Designing an antibody against a charged face of a DUF5655 protein

How does an antibody grip a surface crowded with charge? This site on a DUF5655 domain-containing protein from Xanthomonadaceae is rich in arginine and lysine, with acidic and nonpolar side chains scattered across its strands and loops. Covering a charge strips away its water, so a binder must offer a partner in return while also fitting the surface. Every structure and outcome here is a model's prediction, untested by experiment.

The target sequence: MPPVWICPDCGRTFNRANVRHSCGTGDRAAMLANKPANLVALYEELERTAKAYGDIEIVAKDRYALFRTTRIFADVVFMKDVLRLALQLDRVVEHPLFFKTVQDPRGRVQQVAKLHDLAELRAIEPYLRQAHRYATT

The starting antibody Fv: VH: QVQLVQSGAEVKKPGASVKVSCKAFGYTFTHNLIHWVRQAPGQGLEWVGWINPDDGETRYAQKFQGRVTMTRDTSISTAYMELSRLRSDDTAVYYCARVGDVRPNVVDSWGQGTMVTVSS VL: DIQMTQSPSSVSASVGDRVTIACQASQYIDDSLNWYQQRPGKAPQLLIYAASTLQSGVPSRFSGSGSGTDFTLTINSLQPEDFATYYCQQKDQDPHTFGGGTKLEIK

Predicted complex (target, then binder):
Amino acid sequence: MPPVWICPDCGRTFNRANVRHSCGTGDRAAMLANKPANLVALYEELERTAKAYGDIEIVAKDRYALFRTTRIFADVVFMKDVLRLALQLDRVVEHPLFFKTVQDPRGRVQQVAKLHDLAELRAIEPYLRQAHRYATT
Amino acid sequence: QVQLVQSGAEVKKPGASVKVSCKAFGYTFTHNLIHWVRQAPGQGLEWVGWINPDDGETRYAQKFQGRVTMTRDTSISTAYMELSRLRSDDTAVYYCARVGDVRPNVVDSWGQGTMVTVSS
Amino acid sequence: DIQMTQSPSSVSASVGDRVTIACQASQYIDDSLNWYQQRPGKAPQLLIYAASTLQSGVPSRFSGSGSGTDFTLTINSLQPEDFATYYCQQKDQDPHTFGGGTKLEIK
């Protein structure tokens, strides 16, 4: 369904007009400022990859970004040397890059990887797509 | 397994400073934010701020700006919160808490708390 | 600052009851809301994050719902160990404010 209202100031979309919100906190340029160039490049490719799956909202904060449809399906945190990617999944997946897995009693799964370079992003990309699909159903 | 161990209780006079420590175990200290939260006796929880142990960046609630300083020593995996110019309404239990690995800004582990009593 | 209004401030209930606790934000915070349980004399523990996701190890009788400004925590089939104070907390912007708490008393 199309959004009801797009904030003219920050560009975020909402399901009703004139929603009071944290306008301007999604400043992507500020999030990327003073980050290592290789991590910015990796983040930009991650962002491009996720946007190709369909309409998503990316909410930038000072040190991290939230990728969402109607709910968050991925979190990306800038660390010193890596991007920490957490995926929201409907089942446990097996891959060496996931160093932490949390499963709740309802079968919701969060899996976390540290991405150093583009090769690791490509290796994990199928699971990013799965997280997006889970968040659209 | 993640554990945060805090320094012991402190009794201070008004006008003094207190420095509470929070030693982290069971994970790589520089990978997760540390939040500080306090609770006055019989009262609710109040957020004080956070520190990023990786680069030392901090954020403080406006109420504490100018009186609180958060620091860390990465060689001993320890975060610190110092509160200066103490007054009686700073009497509280002070908690450190770690942001988990799954969602940014979601605290998943707490220290045991440090009671700071400010009495004239 | 985002104000978090929690209600009721206290509730008494019997073992086996269903209890619902409400939390309202003064502005839209999406799903950036956590629920904590604090047993007497203990540090708070995370129950639910992102409004509805149970933390690992939390019994399935706990559930969270809501988005935007209105959120609820529900405890189904109340157990004696659920006697505690419950807090919501928004994580949308600094300062990460807490609700005033709801004390749950088992009668």

Numbering is sequential along each chain, with no antibody scheme applied. Antibody residues are marked heavy or light, and all others belong to the target. Each round is compared with the baseline, the best design so far.

Round 1 changes V to W at heavy position 102, in CDR-H3, where valine rests against target V102 and Q110. Is this variant a better binder? No, it is predicted to bind worse. No reliable pose emerges, so contacts cannot explain why, and valine stays for the next round.

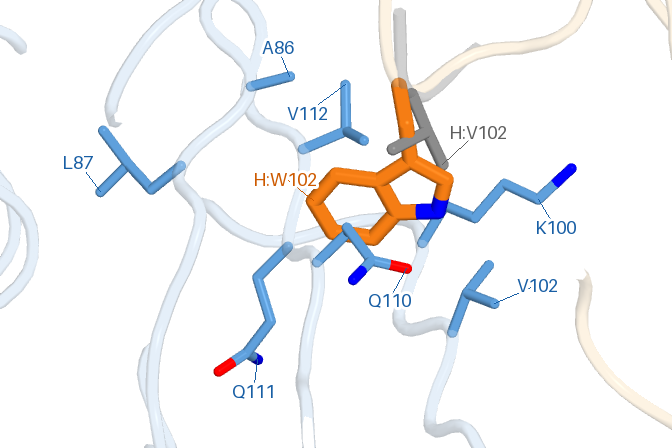
Heavy V to W at position 102 is overlaid on the earlier pose near target K100, V102 and Q110, with the old side chain gray, the new one orange and target residues blue. These views use one predicted model apiece and draw its polar contacts as dashes; some don't hold up in repeat predictions, and the text doesn't count them.

Round 2 changes D to P at heavy position 54, in CDR-H2. The aspartate lies against target K80 and hydrogen bonds to its backbone. Does the edit weaken or strengthen the association? It greatly weakens the predicted association, leaving no dependable pose. Proline cannot make that bond and restricts the backbone, either of which could unsettle the loop.

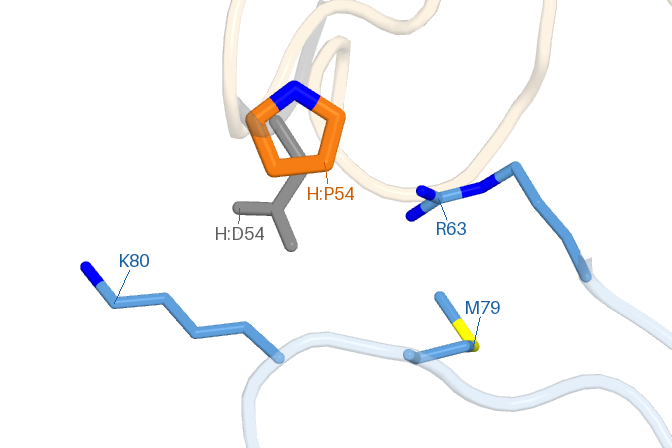
Heavy D to P at position 54 is overlaid on the earlier pose beside target R63, M79 and K80.

Round 3 changes D to Q at light position 92, in CDR-L3. The aspartate hydrogen bonds to target S22 and holds K61 through both a salt bridge and a backbone hydrogen bond. Would this mature affinity? No, predicted affinity falls steeply, and the pose becomes uncertain. Glutamine is longer and neutral, which suggests that this spot needs a short acid facing the lysine.

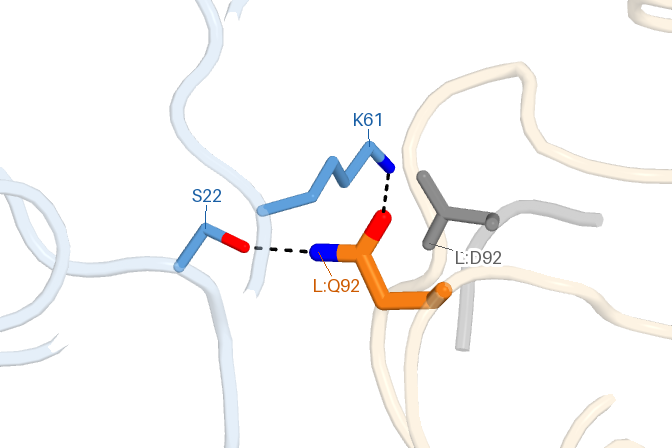
Light D to Q at position 92 is shown with target S22 and K61.

Round 4 changes T to N at light position 53, in CDR-L2, where threonine only grazes target D104, R108 and Q110. Does this make a better binder? No, predicted binding is about equal. Asparagine gains a hydrogen bond to target R108, perhaps worth little more than the bond to water it replaces. The baseline stands.

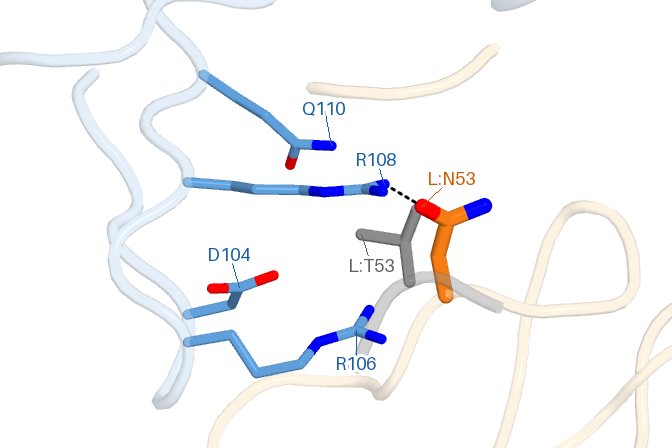
Light T to N at position 53 is shown with target D104, R108 and Q110.

Round 5 changes L to K at light position 54, where leucine sits against target P105. Is the association weaker or stronger? It is predicted to be weaker. Lysine finds no lasting contact, so the likely cost is the loss of a small nonpolar patch. Leucine stays.

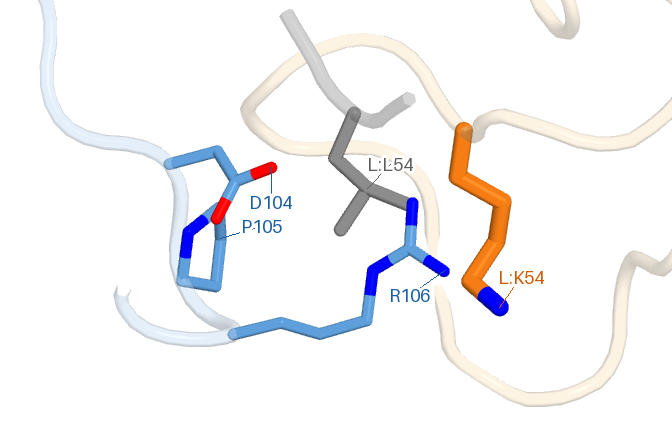
Light L to K at position 54 is shown with target D104, P105 and R106.

Round 6 changes N to D at heavy position 105, Q to K at light position 93 and D to Y at light position 94. The asparagine touches and hydrogen bonds to target Y64, the glutamine bonds to S22, and the aspartate has no regular partner. Would this set mature affinity? Yes, predicted affinity improves, and all three edits enter the baseline.

Heavy D105 keeps the bond to target Y64, while light K93 and light Y94 merely brush target S22 and D62, respectively. Heavy H31 leaves target M79, and heavy D101 loses its salt bridge to target R84. These contacts do not explain the gain, and no single edit can take credit.

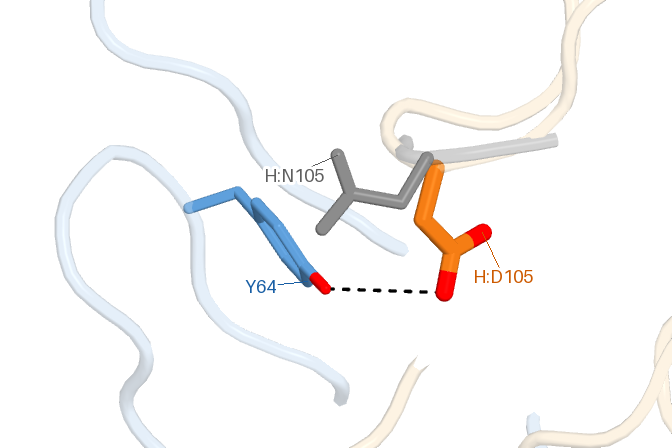
Heavy N to D at position 105 is shown with target Y64.

Round 7 tries V to W at heavy position 102 on this baseline, where valine still meets target V102 and Q110. Is the variant a better binder? Yes, it is predicted to bind far better, and it becomes the baseline.

The pose shifts, and tryptophan spreads across target V102, Q103, D104, R108, V109 and Q110. Heavy H31 now reaches target F99 and K100, though some polar links disappear, including the one from heavy R59 to target D62. The same edit hurts in round 1, so its value depends on the three intervening edits, which may permit a pose with room for the broad ring.

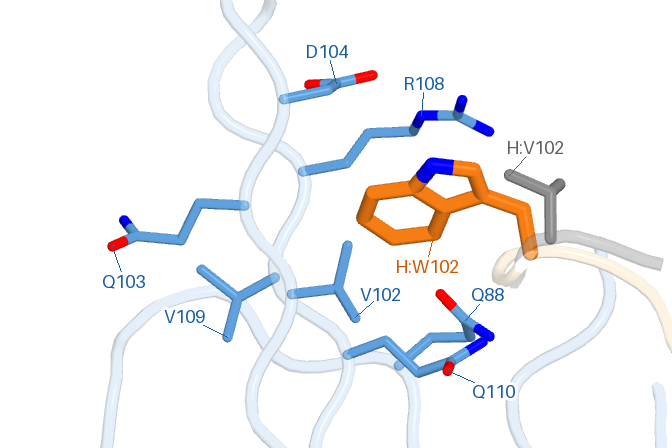
Heavy V to W at position 102 is shown near target V102, R108 and Q110, with the old binder overlaid on the new pose.

Round 8 changes L to D at heavy position 33, in CDR-H1, where leucine leans on target R63. Does this weaken or strengthen the association? It strengthens the predicted association and is carried forward. Aspartate forms a salt bridge with that arginine, probably a better match for its charged tip than a hydrocarbon. Light K91 also gains a hydrogen bond to target Y64.

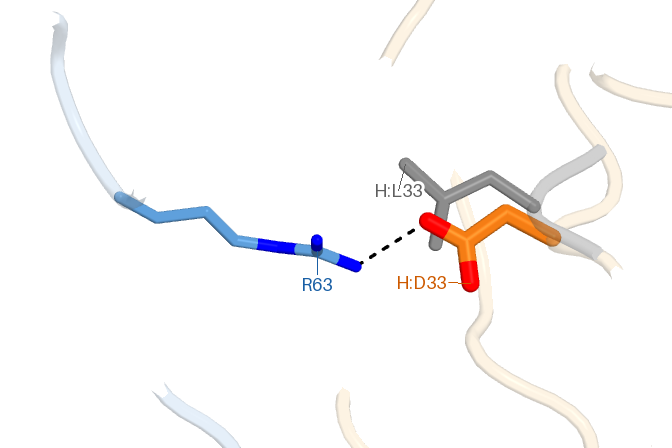
Heavy L to D at position 33 is shown with target R63.

Round 9 changes S to T at light position 32, in CDR-L1, where serine hydrogen bonds to target K61. Would this mature affinity? No, predicted affinity stays flat, and serine remains. Threonine hardly reaches the lysine, whose acidic partners on the light chain may make this bond dispensable.

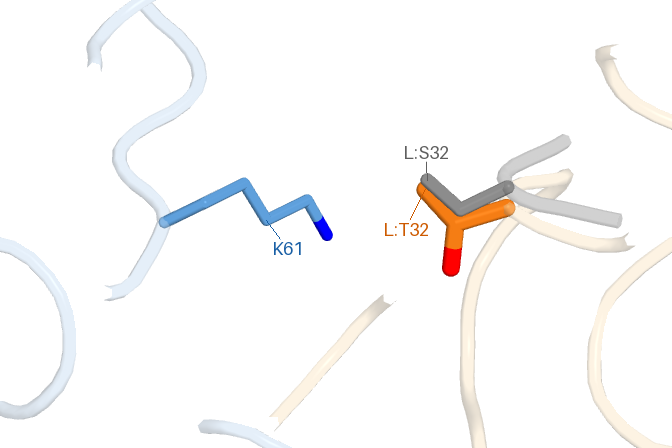
Light S to T at position 32 is shown with target K61.

Round 10 changes P to E at heavy position 104 and Q to H at light position 27. The proline nestles against target Y64, D75 and V77, and the glutamine hydrogen bonds to S22. Does the pair make a better binder? No, predicted binding is worse, and both edits are dropped.

Glutamate gains a salt bridge to target R84 but sits near the negative D75, while histidine rests on R20. Light K91 loses its bond to target Y64. Charge repulsion or loss of proline's rigidity could be responsible, though the histidine may contribute too.

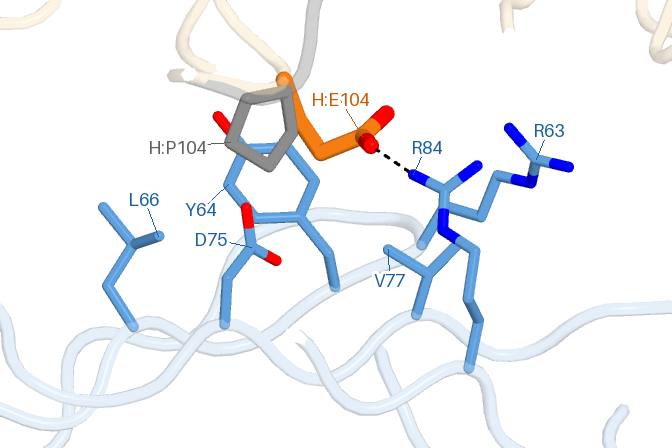
Heavy P to E at position 104 is shown with target Y64, D75, V77 and R84.

Round 11 changes Y to R at light position 49, a framework site with no consistent target contact in this baseline. Does the association weaken or strengthen? Neither, in the prediction. Arginine lands near the positive target R108, where water may screen the repulsion. Tyrosine is retained.

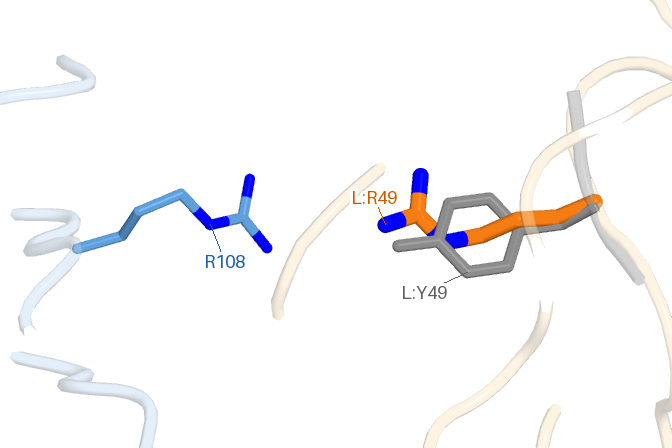
Light Y to R at position 49 is shown with target R108.

Round 12 changes D to M at heavy position 54 and D to E at light position 30. The heavy aspartate now touches target M79 and pairs with K114, while the light one pairs with R12 and K61. Would these edits mature affinity? No, predicted affinity is about the same, and neither is kept.

Methionine lies against target M79, F99 and K114, possibly making up for the lost salt bridge through packing. Glutamate preserves both of its bridges but approaches the like charge of heavy E57.

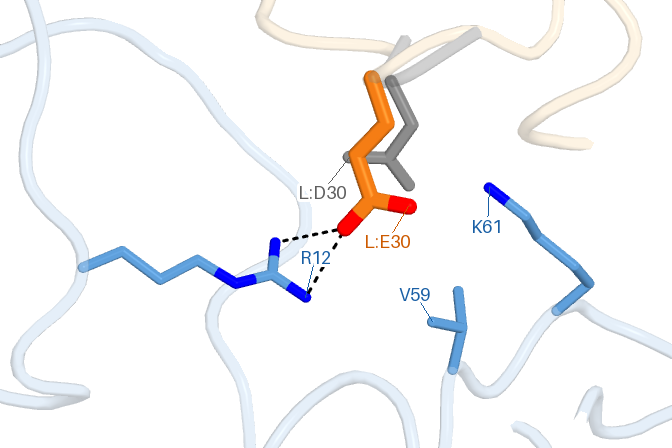
Light D to E at position 30 is shown with target R12, V59 and K61.

Round 13 changes Y to R at light position 94. By now the tyrosine rests against target D62 and hydrogen bonds to it through the backbone. Is this a better binder? No, it is predicted to bind worse, so tyrosine stays.

Arginine does form a salt bridge with target D62, but contacts rearrange elsewhere. Among the losses are those from heavy H31 to target K100 and from heavy D54 to target K114. The local gain seems to be outweighed across the interface.

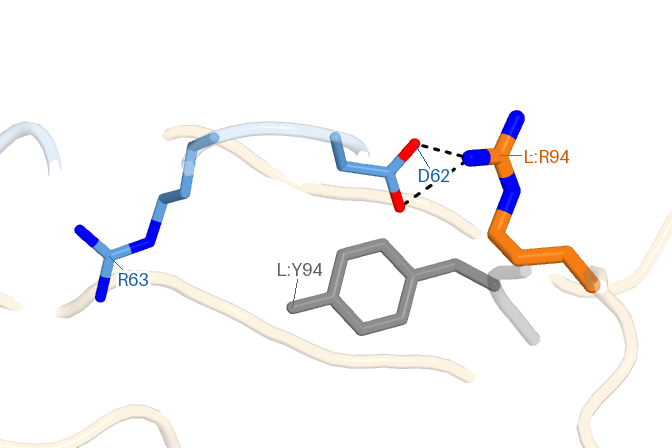
Light Y to R at position 94 is shown with target D62 and R63.

Round 14 changes W to E at heavy position 50, P to D at heavy position 104 and Y to M at light position 28. The tryptophan lies against target R63, and the proline against Y64, D75 and V77. The tyrosine covers F14, V19 and H21 and shares a backbone hydrogen bond with R20. Is the association weaker or stronger? It is predicted to be far weaker, with no trustworthy pose, and the baseline holds. Removing three rings probably costs much of the fit, but their shares cannot be separated.

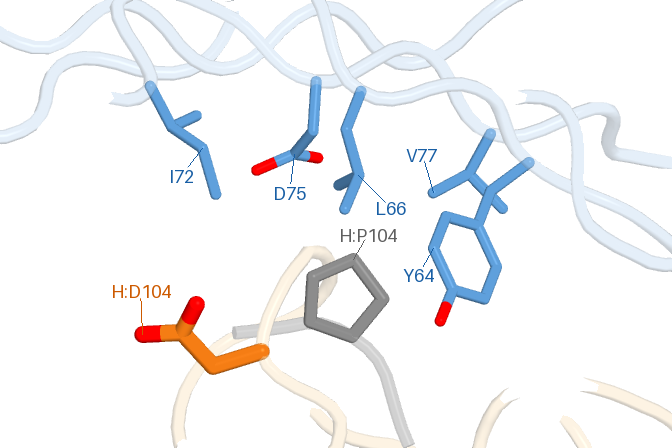
Heavy P to D at position 104 is overlaid on the earlier pose near target Y64, D75 and V77.

Round 15 changes only P to S at heavy position 104, against the same target Y64, D75 and V77. Would this mature affinity? No, predicted affinity drops sharply, and proline stays. Serine still touches target Y64 and hydrogen bonds to D75, but no longer meets V77. New polar contacts here and elsewhere apparently cannot replace proline's nonpolar ring and its hold on the loop's shape.

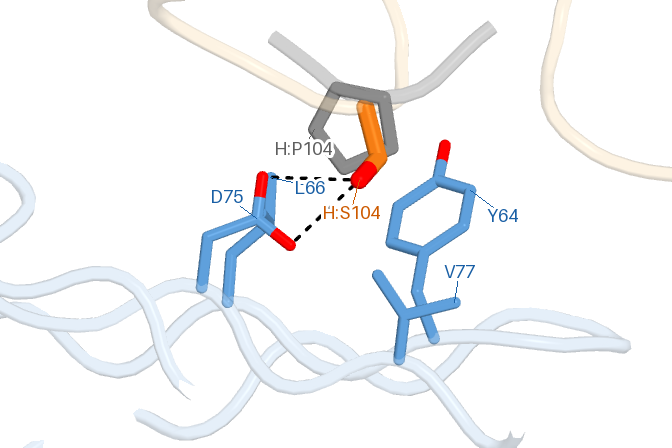
Heavy P to S at position 104 is shown with target Y64, D75 and V77.

Round 16 changes N to S at heavy position 52 and K to D at light position 91. The asparagine skims target R63 and M79, and the lysine hydrogen bonds to Y64. Does the pair make a better binder? Yes, predicted binding improves, and both edits are kept.

Serine skims the same residues, aspartate only grazes target Y64, and heavy E57 trades its contact with target K80 for a salt bridge to R63. That bridge, or a more negative binder facing a positive site, may explain the gain, though neither edit is tested alone.

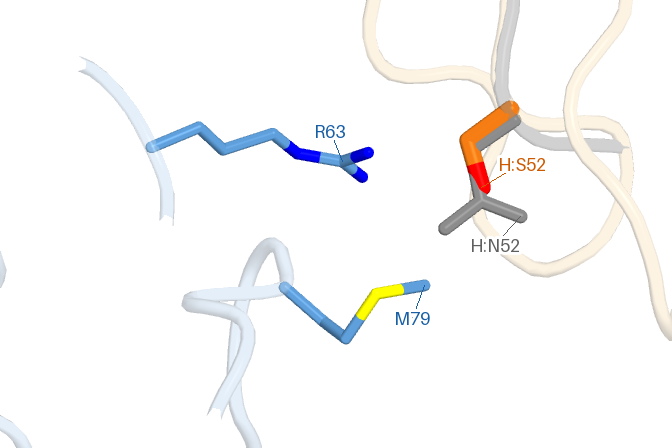
Heavy N to S at position 52 is shown with target R63 and M79.

This baseline is the best design of the series and is predicted to bind far better than the start. It carries heavy D33, S52, W102 and D105, together with light D91, K93 and Y94.

Its sequence: VH: QVQLVQSGAEVKKPGASVKVSCKAFGYTFTHNDIHWVRQAPGQGLEWVGWISPDDGETRYAQKFQGRVTMTRDTSISTAYMELSRLRSDDTAVYYCARVGDWRPDVVDSWGQGTMVTVSS VL: DIQMTQSPSSVSASVGDRVTIACQASQYIDDSLNWYQQRPGKAPQLLIYAASTLQSGVPSRFSGSGSGTDFTLTINSLQPEDFATYYCQQDDKYPHTFGGGTKLEIK

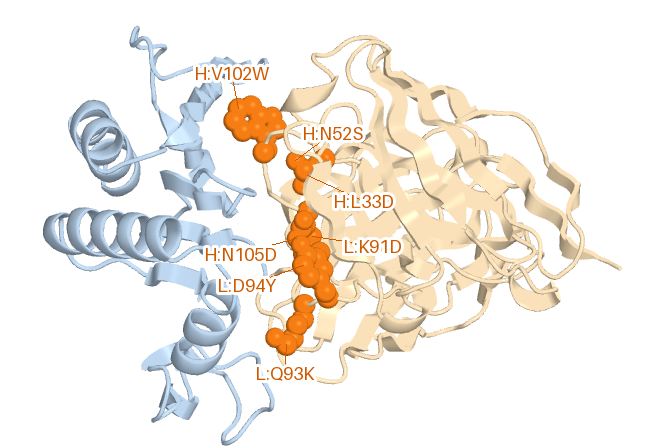
The final complex shows the target in pale blue and the binder in pale orange, with side chains that differ from the start as orange spheres.

What does this target want from a binder? The predictions favor acids facing its positive residues: heavy D33 and heavy E57 at target R63, heavy D101 at target K100, light D30 at target R12 and K61, and especially light D92 at target K61. They also favor close packing, with a broad tryptophan at heavy position 102 once the surrounding loops suit it, proline at heavy position 104, leucine at light position 54 and tyrosine at light position 94. Heavy W50 and light Y28 add aromatic contacts, although their individual worth is untested.

The predictions argue against proline at heavy position 54, serine or an acid at heavy position 104, and glutamine in place of light D92. They also discourage trading a well-fitted side chain for one more hydrogen bond or salt bridge without checking the rest of the interface.